Client: How does a nanobody grip a site where acidic side chains, which need water or polar partners, lie beside greasy ones that prefer burial? My target is a YozE SAM-like domain-containing protein from Streptomyces.

Target: MPKSKSFTAWLKTQADQRSAIGDLARDVSADPDWPSRKGLPGQRDYLEECGAIPAAVDALERAWVQYEAYRAAQQDA

Starting nanobody: QLQLVESGGGLVQAGGSMRLSCAASRNSNFKPVGWHRQAPGKQRELVAKIFFSTAEYADSVKGRFTISRDNTKNTVYLQMNSLKVEDTAVYYCAAYDPSEKEDYWGQGTQVTVSS

Structure prediction before any mutation:
Amino acid sequence: MPKSKSFTAWLKTQADQRSAIGDLARDVSADPDWPSRKGLPGQRDYLEECGAIPAAVDALERAWVQYEAYRAAQQDA
Amino acid sequence: QLQLVESGGGLVQAGGSMRLSCAASRNSNFKPVGWHRQAPGKQRELVAKIFFSTAEYADSVKGRFTISRDNTKNTVYLQMNSLKVEDTAVYYCAAYDPSEKEDYWGQGTQVTVSS
Repeated sequence: MPKSKSFTAWLKTQADQRSAIGDLARDVSADPDWPSRKGLPGQRDYLEECGAIPAAVDALERAWVQYEAYRAAQQDA
Repeated sequence: QLQLVESGGGLVQAGGSMRLSCAASRNSNFKPVGWHRQAPGKQRELVAKIFFSTAEYADSVKGRFTISRDNTKNTVYLQMNSLKVEDTAVYYCAAYDPSEKEDYWGQGTQVTVSS
């Protein structure tokens, strides 16, 4: 069975959405410094160190919620 | 040398519009990028800031100014509509490079709004 995607790999599949998560996916795809191997705490810290606007941090947190739902569905498949 | 170059300033009548541009001299991974302004005798103030595709604005310009970014051109724009005499200032773009932990500032562009 194929293994579930990492958060960053999954997020990039959301790039066609017209939503805050789609915006984040496109922004992350364009960011060579994105810490793809860190979890939510590390990625939040990265955004905050870069001077992120609160809405960008909120989008990251919402994306992690959706990602965990995706991972749960993969376990049931 | 990395430089930020502002353009688009000048003289405009109250109620008019103007678009400022801030271009980086080479491709750079700036986050965030902002526009500040300083009127004579006043402290420099943040006008608008863009981080990734997310923007925020000073209360005094909300609904009139729009910040945007074109990553393919390494350029950030400030569209200024419904200009007021109070918007007269030198406008500076500023960018933060997190990999260098350095702020970069342009030389400024004068915007003058006449009644």

Consultant: It has to suit both kinds of chemistry at close quarters. Every structure and effect on binding here is a prediction model's presumably reasonable guess, not a measurement. Numbering runs sequentially along each chain, without an antibody scheme. Each design is built on, and compared with, the best so far: the incumbent.

Client: What happens with F51I and E56I in the binder's CDR2?

Consultant: The design ranks worse than the start. Binder F51 nestles among target L47, C50, G51, A52, I53 and A56, while binder E56 rests against target I53. The variant has no reliable placement. Isoleucine may cover less of the patch than the ring does, but either change could be responsible.

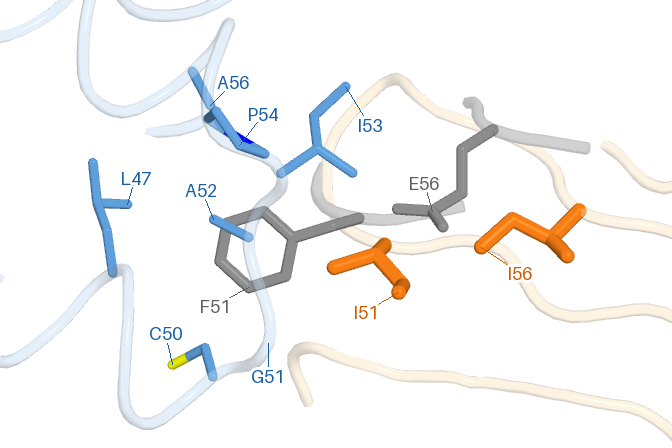
F51I and E56I near target L47, C50 and I53, with old side chains gray, new ones orange and target residues blue. Throughout, dashed lines are the polar contacts of just the one model drawn; the text goes by what most predictions agree on, which may be fewer bonds.

Client: And S53K, in the same loop?

Consultant: It scores below the incumbent. Binder S53 hydrogen-bonds to target D27 through both backbone and side chain. Lysine's contacts are uncertain. Its charge looks suitable for an aspartate, but its long chain probably cannot reproduce the close geometry of serine's hydroxyl.

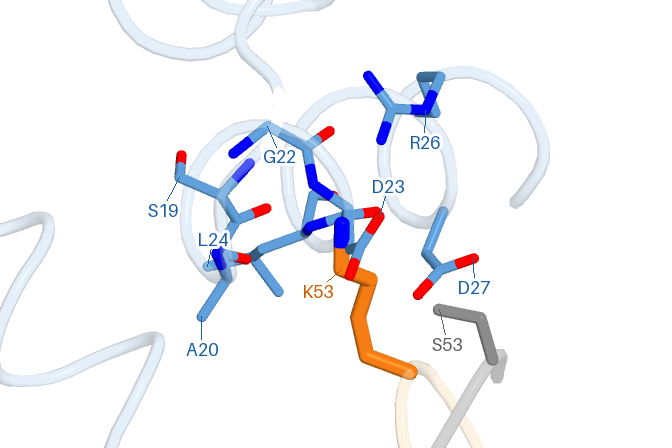
S53K laid onto the earlier design's pose, near target D23 and D27.

Client: What about K49H together with F51Y?

Consultant: That pair ranks far worse. In CDR2, K49 donates a hydrogen bond to the backbone of target G51, within the patch that binder F51 covers. No dependable pose emerges. The shorter histidine may fail to reach that backbone, while tyrosine brings a polar group to a largely nonpolar spot.

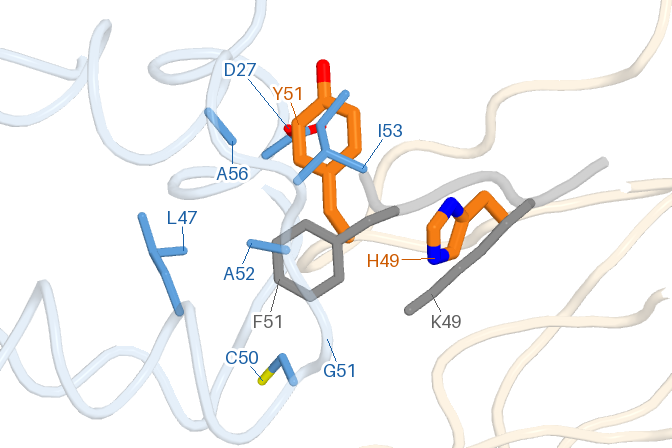
K49H and F51Y near target L47, G51 and I53.

Client: And F51Y alone?

Consultant: It is expected to hurt, though less than the pair, which suggests that K49H adds its own cost. The tyrosine cannot be placed with confidence. Plausibly the snug site around binder F51 lacks room or a bonding partner for a hydroxyl.

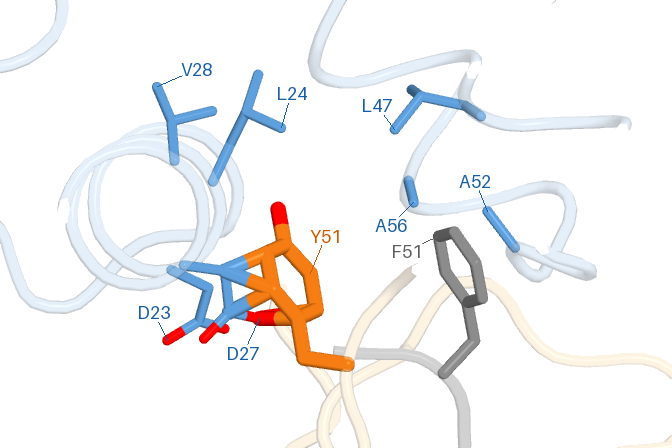
F51Y with target L24, D27, L47 and A56.

Client: How do I50V and S53H fare?

Consultant: Together they score below the incumbent. Binder I50, in CDR2, only grazes target I53, whereas binder S53 holds target D27. The new arrangement is unresolved. I suspect the bulky histidine disrupts serine's hydrogen bonds, although valine's part cannot be separated out.

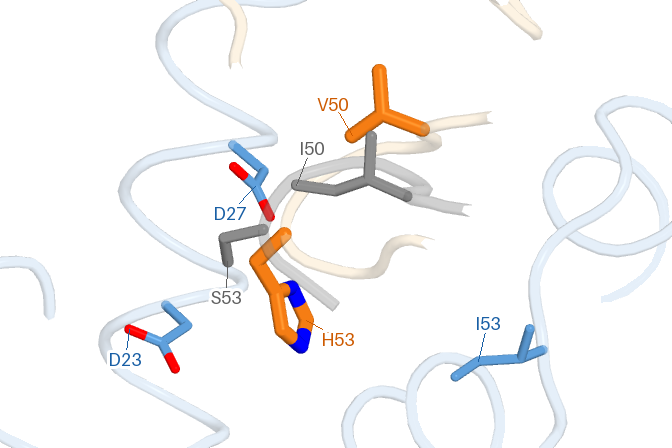
I50V and S53H with target D23, D27 and I53.

Client: What does F52I do?

Consultant: It ranks worse. The ring of F52, in the binder's CDR2, lies against target D27, D31 and L47, where acidic and greasy surfaces meet. Isoleucine yields no trustworthy pose. It is also hydrophobic, so the ring's reach and flat shape probably matter.

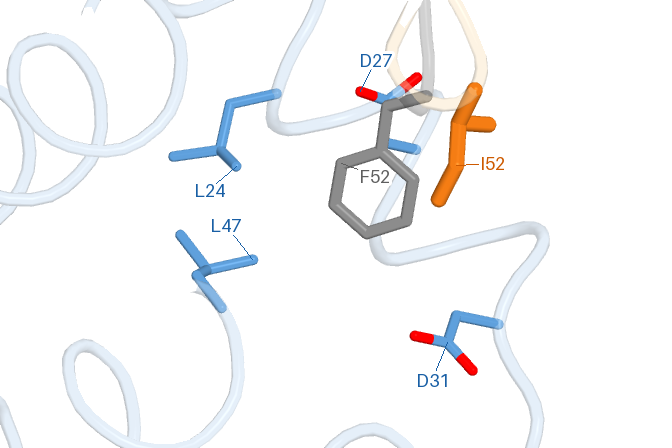
F52I among target L24, D27, D31 and L47.

Client: Suppose K31L is combined with E56V.

Consultant: That scores far below the incumbent. K31, in CDR1, forms a salt bridge with target D31, hydrogen-bonds to target Y46 and leans on target C50. The variant's contacts are unclear, but leucine can supply neither polar interaction. That is the likely cost, though valine also replaces the binder's E56 beside target I53.

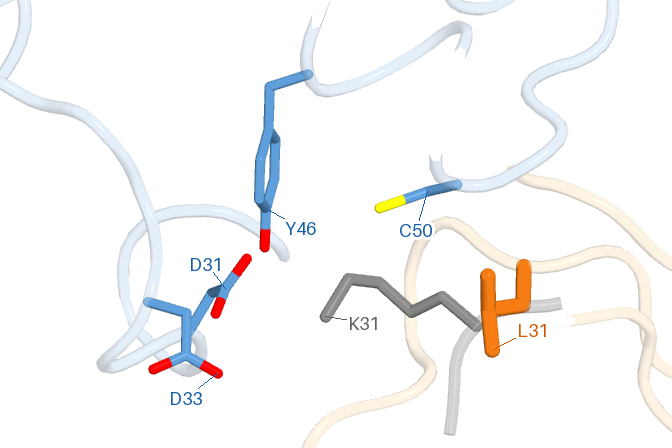
K31L near target D31, D33, Y46 and C50.

Client: What about P98G, in CDR3?

Consultant: The change is expected to hurt. Binder P98 sits against target C50, and with glycine the docking becomes uncertain. Removing the ring takes away packing surface and frees the backbone, and either could explain the drop.

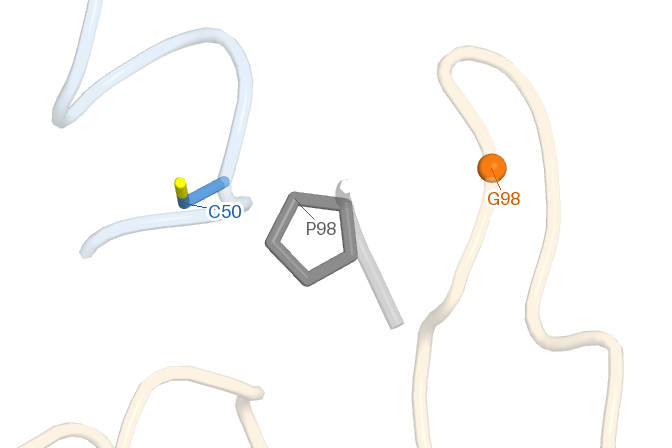
P98G laid onto the earlier design's pose, beside target C50.

Client: And K31R?

Consultant: Arginine ranks worse than lysine. It keeps the positive charge, but no firm pose shows it keeping the contacts with target D31, Y46 and C50. Its broad, flat tip may fit poorly where lysine's compact amine sits, so charge alone seems insufficient.

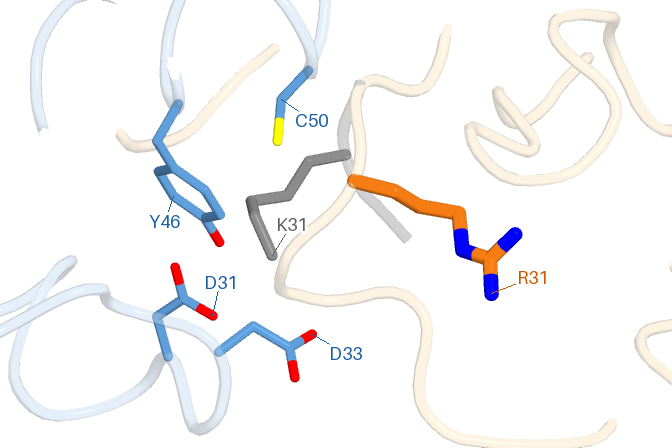
K31R laid onto the earlier design's pose, near target D31, D33 and Y46.

Client: How about K49N with P98L?

Consultant: This design scores below the incumbent. It alters both the binder's hydrogen bond to target G51 and its packing against target C50, and leaves the placement in doubt. Asparagine may be too short, or leucine may reshape CDR3; the pair cannot tell us which.

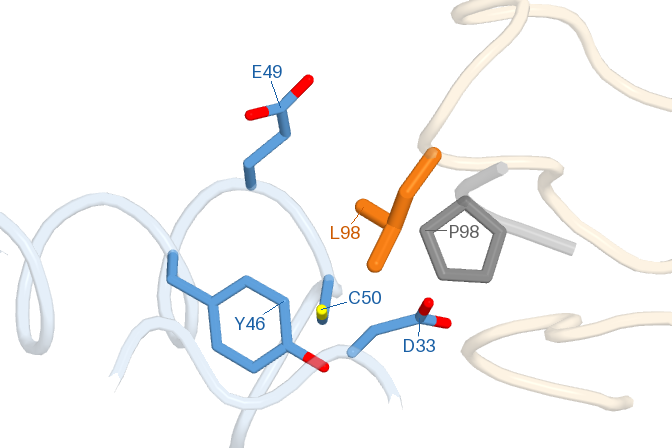
P98L near target Y46, E49 and C50.

Client: What does E56R do?

Consultant: It is expected to hurt badly. Binder E56 simply rests on target I53, and arginine has no settled pose, so the contacts do not explain so large a fall. An acidic target evidently need not welcome positive charge everywhere.

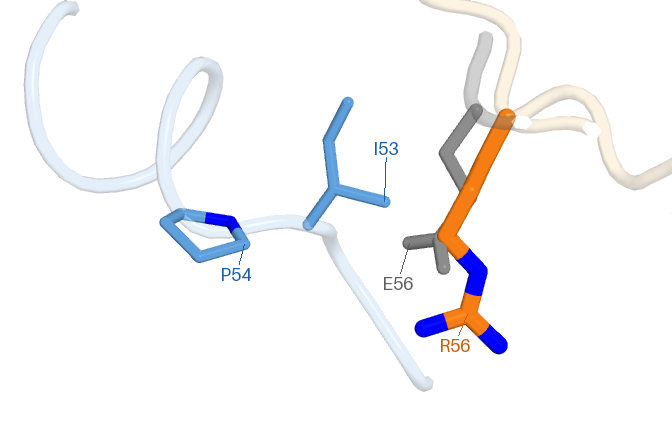
E56R beside target I53 and P54.

Client: And F52Y?

Consultant: It ranks far better and becomes the incumbent. Binder Y52 keeps the ring's packing against target D27, D31 and L47, adds contact with target L24, and hydrogen-bonds to target D31. Tyrosine seems to suit this boundary because its ring covers the leucines while its hydroxyl gives the carboxylate a partner.

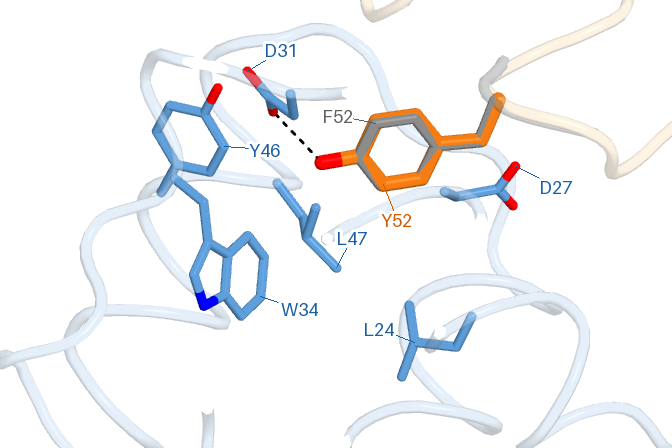
F52Y among target L24, D27, D31 and L47.

Client: With Y52 carried forward, what does F51Y do?

Consultant: The design scores far below the new incumbent. Phenylalanine's fit against target L47, A56 and the loop from C50 to I53 gives way to an uncertain pose. Tyrosine at binder position 51 thus loses in both backgrounds. Burying a hydroxyl costs its bonds to water, and this position presumably offers no compensation.

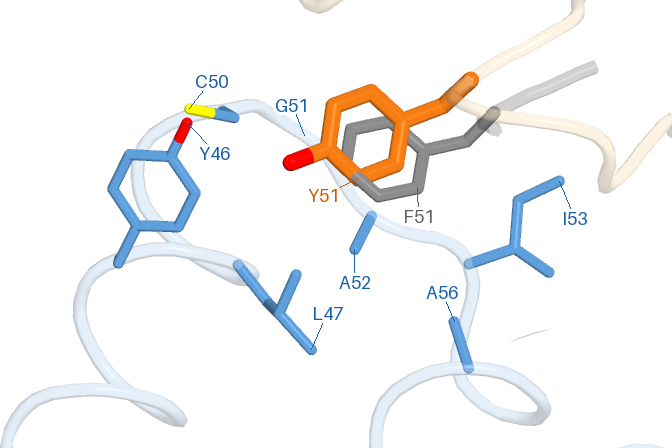
F51Y near target L47, C50, I53 and A56.

Client: What about D103T, in CDR3?

Consultant: It ranks about level, so the incumbent stays. Neither aspartate nor threonine makes lasting contact with the target, which is probably why removing this charge matters little.

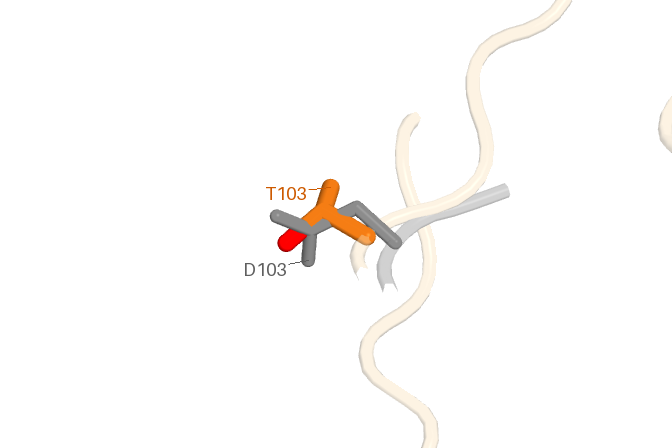
D103T, with no target residue close enough to be drawn.

Client: And I50W?

Consultant: That ranks far worse. Binder I50 merely brushes target I53, and the tryptophan variant cannot be reliably positioned, so lost contact explains little. The large ring might distort CDR2 between the binder's K49 and F51, both of which engage the target.

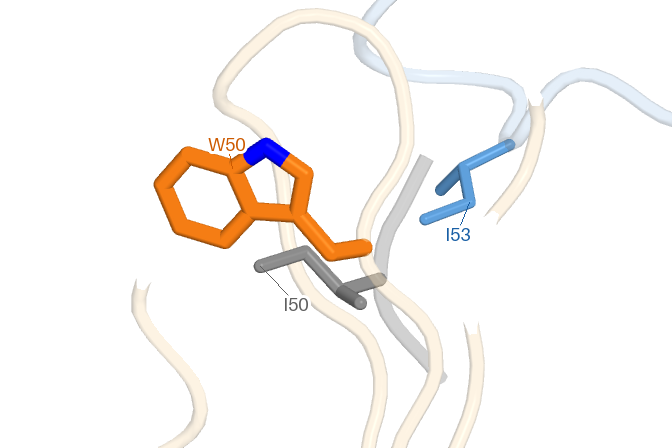
I50W with target I53.

Client: How does P32A, in the binder's CDR1, fare?

Consultant: It is expected to help, and joins Y52 in the incumbent. In the Y52 design, the proline only skims target C50 and G51. Alanine settles against target G51, although binder P98 loses its contact with target C50. A smaller, less constrained residue may let CDR1 sit more comfortably against the target's loop.

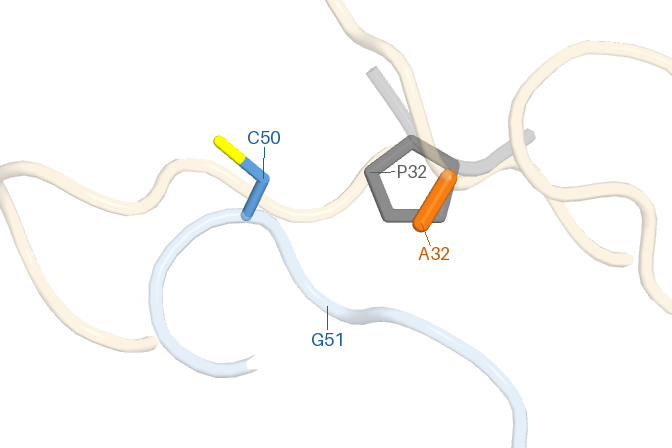
P32A beside target C50 and G51.

Client: What about V33M with E56L?

Consultant: The pair scores above the incumbent, and both changes are kept. Binder position 33, in CDR1, has no persistent target contact before or after. Leucine lies against target I53 as glutamate does, and is plausibly a better partner for that greasy side chain. Binder K31 also gains a salt bridge with target D33. Methionine could act indirectly, so neither change gets sole credit.

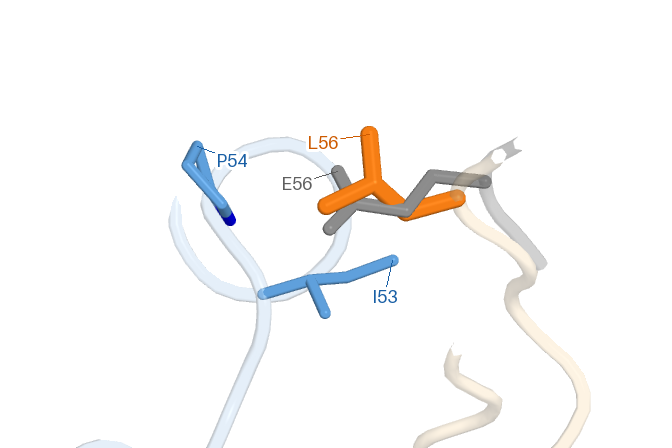
E56L beside target I53 and P54.

Client: Which design is best overall?

Consultant: The one carrying P32A, V33M, F52Y and E56L. It ranks far better than the start, and its predicted interface is confident.

Its sequence: QLQLVESGGGLVQAGGSMRLSCAASRNSNFKAMGWHRQAPGKQRELVAKIFYSTALYADSVKGRFTISRDNTKNTVYLQMNSLKVEDTAVYYCAAYDPSEKEDYWGQGTQVTVSS

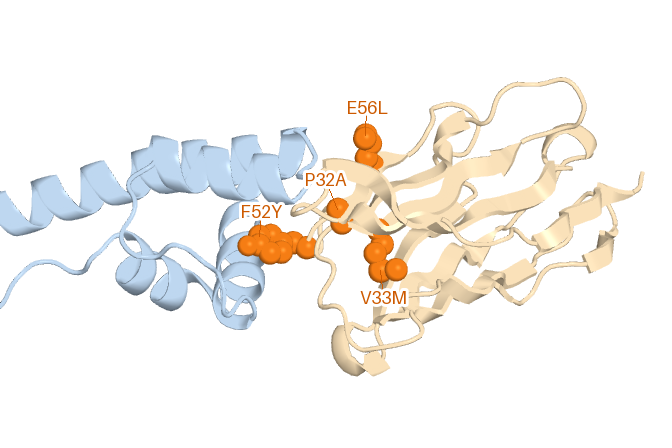
The whole final complex, with the target pale blue, the binder pale orange and the side chains that differ from the start as orange spheres.

Client: So what does this target want from a binder?

Consultant: The predictions favor an interface built around CDR2. Binder position 51 wants phenylalanine for the nonpolar patch around target L47 and I53. Position 52 wants tyrosine, covering target L24 and L47 while bonding to target D31, and position 53 wants a small serine for target D27. Binder lysines support this core, with K49 reaching the backbone of target G51 and K31 pairing with target D31 and D33. Alanine is favored at binder position 32, and leucine at 56 in company with methionine at 33.

On the binder, the predictions argue against a hydroxyl at 51, isoleucine in place of the ring at 52, tryptophan at 50 and glycine at 98. They also disfavor lysine at 53 and arginine at 31 or 56. Despite the target's acidity, they favor polar groups that meet a specific partner over positive charge added for its own sake.